# Mutating an antibody Fv against a putative pterin-4-alpha-carbinolamine dehydratase

The surface this antibody covers is mainly a helix near the target's N-terminus and the loop leading into it, where polar side chains sit beside a leucine patch. The target is a putative pterin-4-alpha-carbinolamine dehydratase from Chromobacterium violaceum. All structures and binding effects here are model predictions, so experiments might disagree.

Target: MNLLELSCTPQHGQSPLADNTVKQLLSTLPDWEIVGIELRKTYRFANYHETMAFVNALAWIANQEDHHPDMSVHYNRAVVNFSTHDAGGLTLNDFICAAKTEALFRRP

Starting Fv: VH: EVQLQQSGPELVKPGASVKVSCKASGYTSDDAIMYWVKQNHGESLEWIAYILVLIDETFYNQKFQGKATVTLDKSSSTAFMHLNSLTSEDSAVYYCARNEGDYQFWGQGTLVTVSA VL: QAVVTQESALTTSPGETVTLTCRSSTGAVTTGNGSNWVQEKPDHLFSGLIGVTNKRSPGVPARFSGSLTGDKAVLTITGAQTEDEAIYFCALWIGNDKVFGGGTKLTVL

Co-folded model of the target and the binder:
């Protein structure tokens, strides 16, 4: 996947992506949705151990990319939200990190 | 402000191939979608393929899988569409169009005529 | 295959407000369908009027506006002019497909 080969870059002063571009980038990510100005997915697990293992691995990726999600962490699920607040919406970074999150989940 | 210039008309024999070009001029960015569209003899428009420029990923209408191949040269802002194994049913006017951000621009069209 | 439906023809007069509609066979048209309006004038001259939902392209007169009303996308021409006589296509994103309607022929008398 082309998104997995990319790295997040600083988005200082950049406008959010056009609506058409967001729509088509979203089509490459299974079960992700747009909620307001956020890119969101809920990941589900068997137990808290698996949930926290995923959350910690995602935190590592977010730190490497210097682009971090907002998360709600529960016993058996994690709600992951990406947005670029400085741009006032979604940027390529949000989609890069969503793709890397998806790749992490698919390698249990 | 974005202008799309397509290559000239083509007259070709059945079984041949054709390559249509579409050069974008003016301000362009990677936050864009390039389309190819077919119009049959004054009938409705039919999308062929589009390129999501930001990640250089191409999507095809299933009807044109194996018929059309589209590419984009970002350095020259020129898109290409290759049509193979032409038949009389491929005779049409072919357009490129570009969404630059949320604005849309169209080329002038390229007439392709397949004649025995 | 999803079908996008438009009025085949409409007639209006200079100065009147006319509304063109665009419906999807798959359900209500939303912002996710990225509705797009294109004008075709004689000699196959295409101009993008509304690139997505309500975003008017540069140089397009302010009398053209795009919106969503009820279950459909709408192009409104407020104060139609004789040069607005043309064929108007809508297109919708449905999944990964860019689906065009059949076009509305607008006559201005």

Binder residues are marked HC (heavy chain) or LC (light chain), and unmarked residues are the target's. Numbering is sequential along each chain.

## HC I55G/D56E and LC G32N

HC I55G/D56E with LC G32N gives a large predicted loss against the starting design, our first incumbent. HC Ile55 rests against Leu25, whereas HC Asp56 has no steady partner and LC Gly32 only grazes Lys23. Losing the isoleucine is a plausible cause, but the variant cannot be placed reliably.

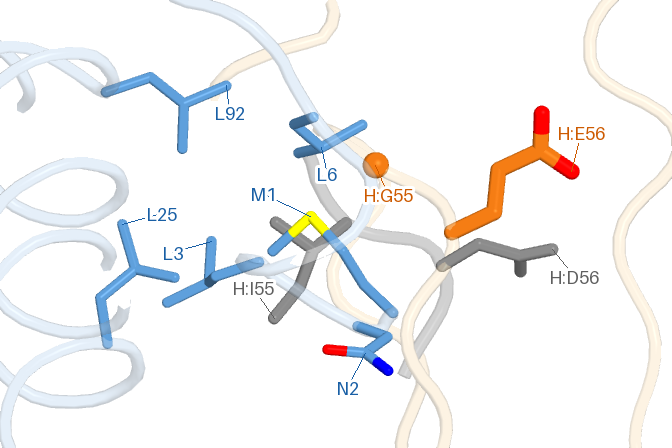
HC I55G/D56E near Asn2, Leu3 and Leu25, with old side chains gray, new ones orange and target residues blue. Only one of the repeated predictions is pictured each time, with dashes for its possible hydrogen bonds; the text counts only contacts that most of the models share.

## HC Y50W and LC G95R

With HC Y50W and LC G95R, predicted binding is essentially unchanged. Tryptophan keeps the tyrosine's packing against Gln24 but drops its hydrogen bond, suggesting that bond is dispensable. LC Arg95 brushes Ser27, and HC Phe59 gains contact with Thr28. The incumbent stays.

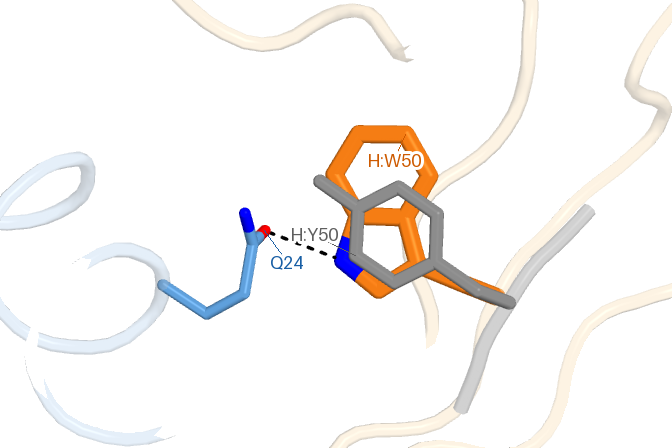
HC Y50W beside Gln24.

## HC L52M/I55L/D102S

Predicted binding is much weaker for HC L52M/I55L/D102S. The original CDR-H2 pair covers Gln24 and Leu25, while HC Asp102 in CDR-H3 hydrogen-bonds to the Asp19 backbone. Both regions change and no dependable complex emerges, so the blame cannot be divided.

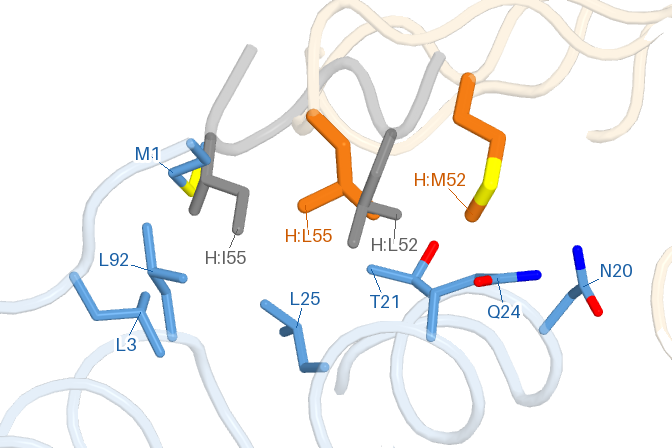
HC L52M/I55L near Gln24 and Leu25.

## LC G95R

Alone, LC G95R is neutral in the prediction and is not kept. This CDR-L3 position trades glancing contact with Lys23 and Gln24 for an equally faint one with Ser27. HC Phe59 again reaches Thr28, without evident benefit.

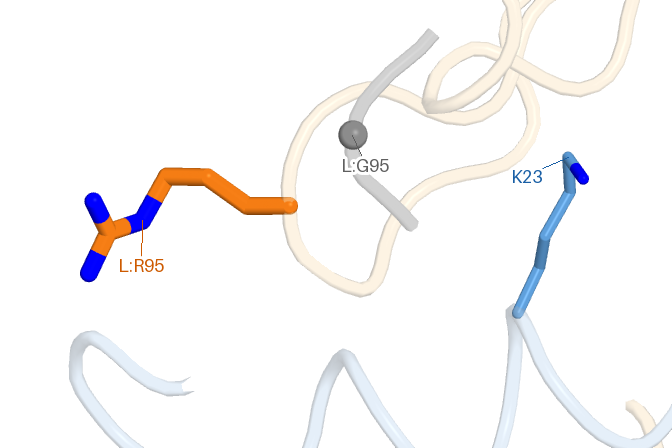
LC G95R beside Lys23.

## HC D102Y and LC G32Q/G95M

A large predicted loss follows HC D102Y with LC G32Q/G95M, and the binding mode becomes uncertain. Tyrosine replaces the aspartate that fits against Ala18 and Asp19, while two glycines near Lys23 acquire long side chains. Crowding or a missing hydrogen bond could be responsible.

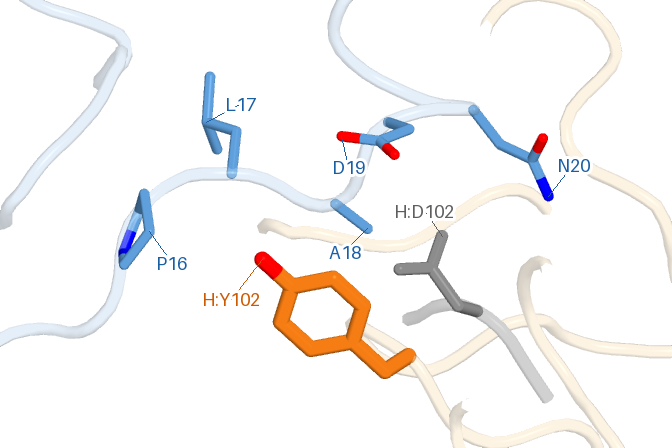
HC D102Y near Ala18, Asp19 and Asn20.

## HC D31L/I55S/E57Y

HC D31L/I55S/E57Y makes predicted binding far weaker, with no reliable placement. HC Asp31 in CDR-H1 hydrogen-bonds to Thr21 and the Ala18 backbone, which a leucine side chain cannot do. Serine also offers Leu25 less nonpolar surface. Both seem likelier causes than replacing HC Glu57, which only skims Asn2.

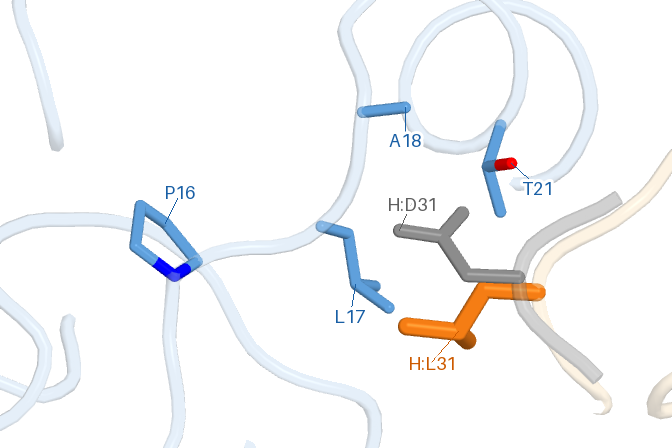
HC D31L overlaid on the earlier pose, near Leu17, Ala18 and Thr21.

## HC L52I and LC G34Y/G95R

HC L52I with LC G34Y/G95R gives a predicted gain and becomes the incumbent. LC Tyr34 in CDR-L1 lies against Asp19 and Lys23, where glycine had no steady contact. HC Ile52 still covers Gln24 and Leu25, and LC Arg95 makes a backbone hydrogen bond with Lys23.

Elsewhere, HC Asn99 and HC Asp102 gain hydrogen bonds to Asn20, while LC Val52 loosens from Asn20 and LC Asn96 loses its bond to Ser27. The new ring is an appealing explanation, but its effect is not isolated.

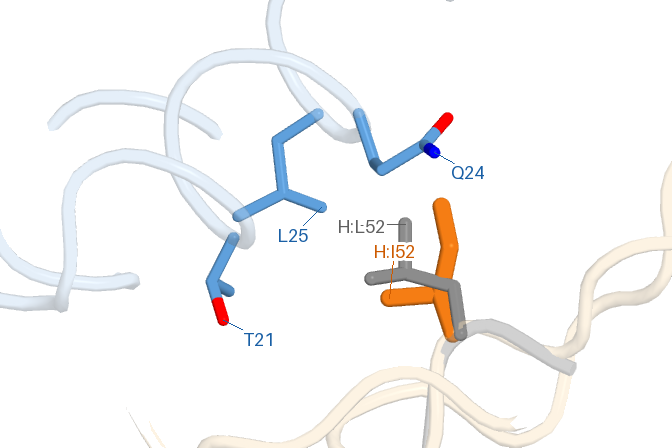
HC L52I near Thr21, Gln24 and Leu25.

## HC D31L and LC V52L/R95D

Combining HC D31L with LC V52L/R95D brings a large predicted loss and an unresolved complex. The hydrogen-bonding side chain of HC Asp31 disappears again. LC Val52 is peripheral, but LC Arg95 engages Lys23, so the light chain may share responsibility.

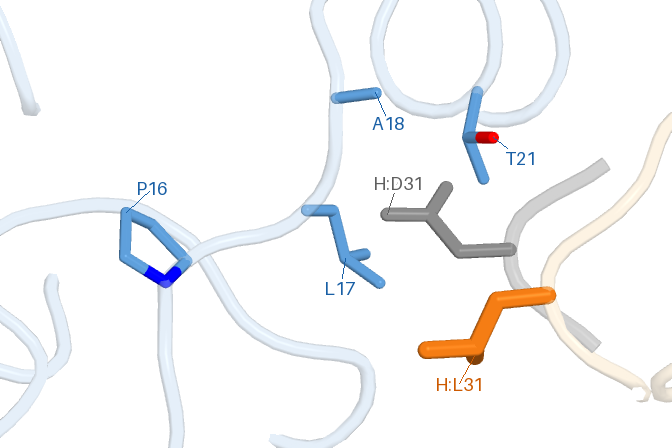
HC D31L superimposed on the earlier pose, beside Ala18 and Thr21.

## HC V53P/E57Q and LC Y34P

Predicted binding falls sharply with HC V53P/E57Q and LC Y34P. The ring covering Asp19 and Lys23 is removed, and no trustworthy pose remains. Neither heavy-chain position has much target contact, although proline could distort either chain's loop.

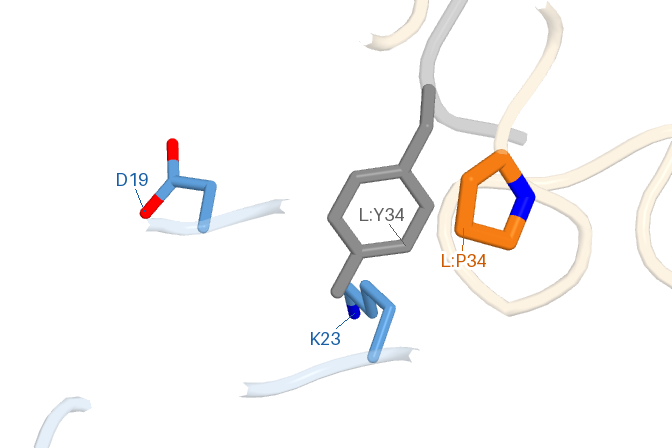
LC Y34P beside Asp19 and Lys23.

## LC W93K

LC W93K alone causes a large predicted loss. The CDR-L3 tryptophan lies across Lys23 and Gln24, and with lysine the Fv has no convincing placement. Lysine probably lacks the necessary flat surface, and it would bring a positive charge near Lys23.

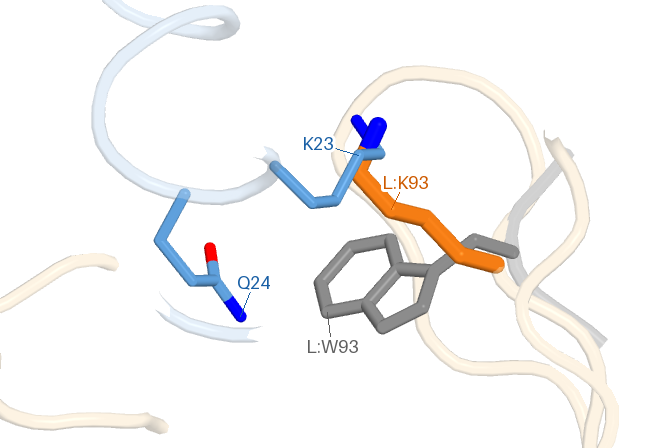
LC W93K overlaid on the earlier pose, beside Lys23 and Gln24.

## LC Y34F

Predicted binding is stronger with LC Y34F, the new incumbent. Phenylalanine keeps Asp19 and Lys23 and also meets Asn20, so the hydroxyl appears unnecessary. Across the interface, HC Ile55 and HC Asp56 gain backbone hydrogen bonds with Asn2, and HC Glu57 settles against it, though HC Asp102 loses its bond to Asn20. A small overall readjustment may contribute.

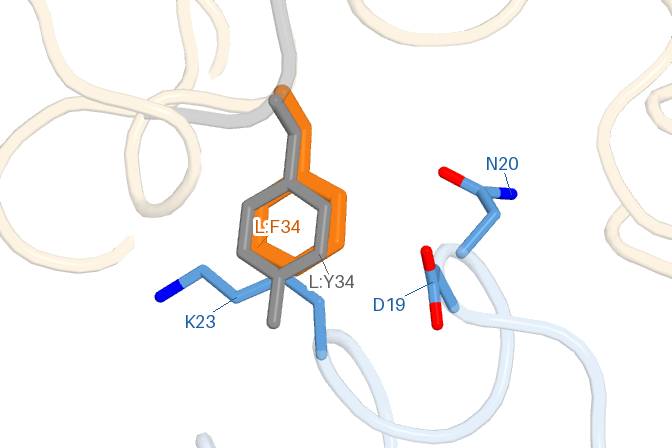
LC Y34F near Asp19, Asn20 and Lys23.

## HC Y50L/N99D

HC Y50L/N99D produces a predicted gain and is carried forward. Leucine contacts Gln24 without the tyrosine's hydrogen bond, and HC Asp99 retains both packing and bonding with Asn20. HC Ile33 now meets Asn20, and HC Asp102 regains its bond there. A carboxylate may accept the amide's hydrogen bond better, though either mutation could drive the gain.

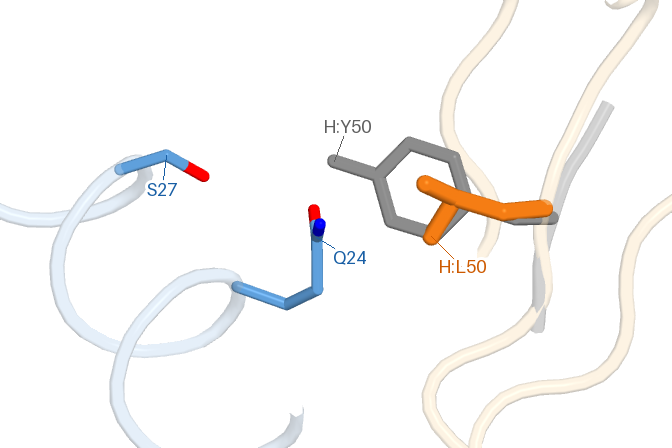
HC Y50L near Gln24 and Ser27.

## HC Y35E and LC F34R

HC Y35E with LC F34R leaves predicted binding about level, so the incumbent stands. Arginine hydrogen-bonds to Asn20 and Gln24 and still touches Lys23, while HC position 35 remains without a steady partner. However, HC Asp99 and HC Asp102 lose bonds to Asn20, and HC Ile55 trades Leu25 for Leu92. These changes may cancel.

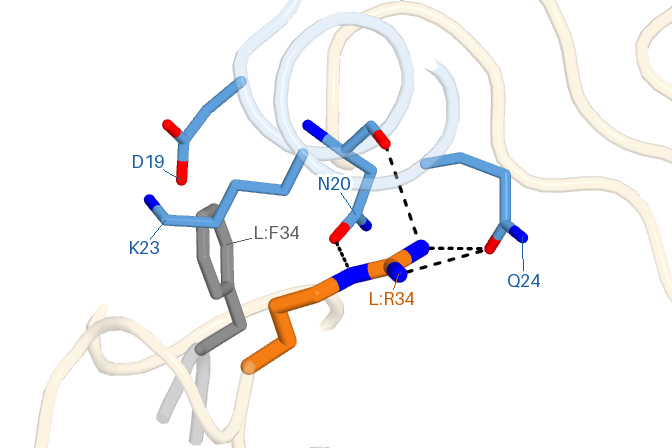
LC F34R among Asp19, Asn20, Lys23 and Gln24.

## HC A32V and LC N96L

For HC A32V with LC N96L, predicted binding is weaker. Valine loses a faint contact with Thr21, and leucine merely brushes Ser27. HC Asp102 loses a bond to Asn20 while HC Asp31 gains packing with Thr21, so the contacts give no clear explanation.

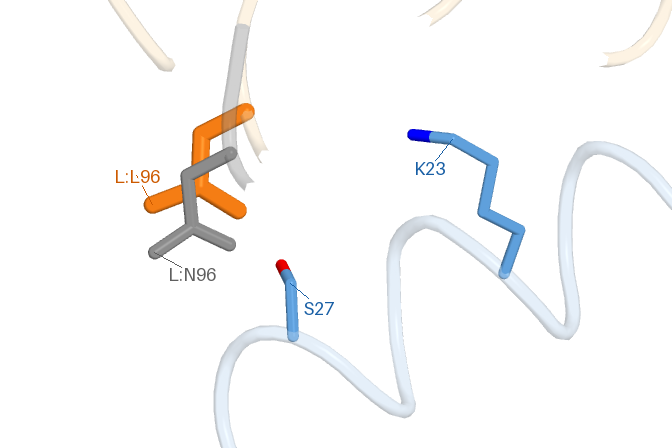
LC N96L near Lys23 and Ser27.

## HC I33L/F59Y and LC W93L

The variant HC I33L/F59Y with LC W93L shows a predicted loss. HC Leu33 gives up Thr21, LC Leu93 hardly reaches Gln24, and HC Asp102 disengages from Ala18 and Asp19. HC Tyr59 keeps Thr28, making the two leucines the likelier culprits.

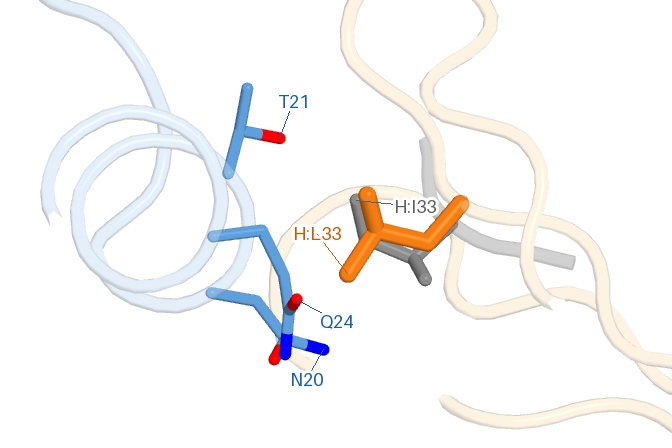
HC I33L near Asn20, Thr21 and Gln24.

## HC I33F/D56N

HC I33F/D56N weakens predicted binding greatly. HC Asn56 preserves the backbone bond with Asn2, but HC Phe33 loses Thr21. HC Asp99 loses its bond to Asn20, and HC Asp102 its Ala18 contact and Asp19 backbone bond. The bulkier ring may displace CDR-H3.

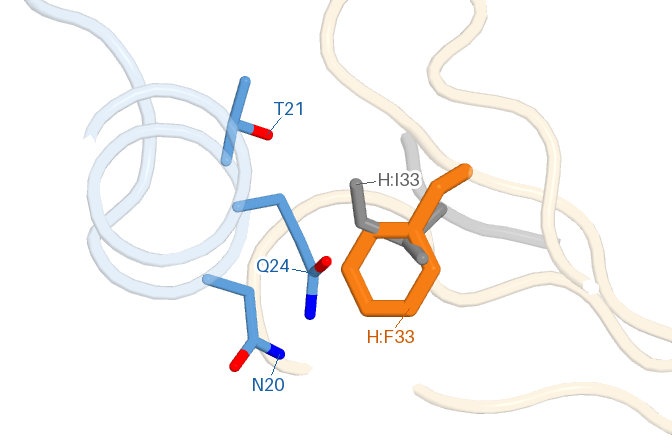
HC I33F beside Asn20, Thr21 and Gln24.

## HC M34L/I52L/Q104I

HC M34L/I52L/Q104I results in a large predicted loss. The pose shifts: HC Leu52 misses Leu25, HC Asp31 loses packing with Leu17 and Ala18, and HC Ile55 loses its bond with Asn2. Leucine reaches Leu25 in the starting design, so the other two mutations, both without steady target contact, may act indirectly on loop shape.

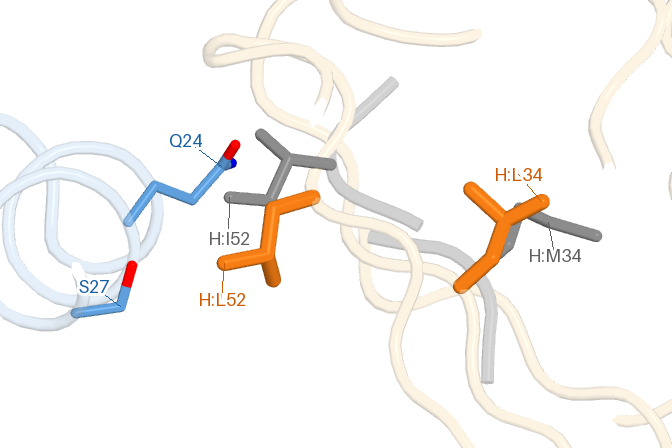
HC M34L/I52L with Gln24 and Ser27, the old binder overlaid on the new pose.

## The final design and what the target wants

The best design is the incumbent established by HC Y50L/N99D. Relative to the start, it carries HC Y50L/L52I/N99D and LC G34F/G95R, and its predicted binding is much stronger, with a confidently modelled interface.

Final Fv: VH: EVQLQQSGPELVKPGASVKVSCKASGYTSDDAIMYWVKQNHGESLEWIALIIVLIDETFYNQKFQGKATVTLDKSSSTAFMHLNSLTSEDSAVYYCARDEGDYQFWGQGTLVTVSA VL: QAVVTQESALTTSPGETVTLTCRSSTGAVTTGNFSNWVQEKPDHLFSGLIGVTNKRSPGVPARFSGSLTGDKAVLTITGAQTEDEAIYFCALWIRNDKVFGGGTKLTVL

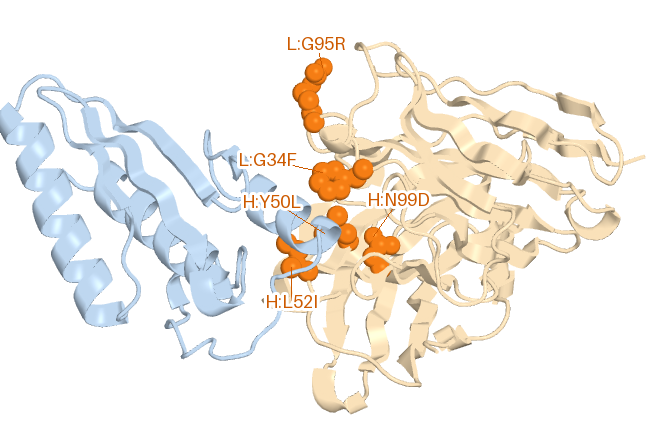
The final complex, with the target pale blue, the binder pale orange and side chains that differ from the start as orange spheres.

Around the start of the helix, the predictions favor short hydrogen-bond acceptors: HC Asp31 for Ala18 and Thr21, HC Asp99 for Asn20, and HC Asp102 for Asn20 and the Asp19 backbone, despite the nearby like charge. LC Lys55 supplies a salt bridge to Asp19.

Along the helix, they favor aromatic rings at LC Phe34 and LC Trp93 around Lys23, and aliphatic side chains at HC Ile33, HC Leu50 and HC Ile52 around Gln24. HC Leu54 and HC Ile55 cover the leucine patch, the CDR-H2 backbone holds Asn2, and HC Phe59 meets Thr28.

The clearest thing to avoid is lysine in place of LC Trp93. Combined mutations also argue, less directly, against replacing HC Asp31, HC Asp102 or HC Ile33, shrinking HC Ile55, or adding prolines to the contacting loops. New hydrogen bonds need not bring a predicted gain when existing ones are lost.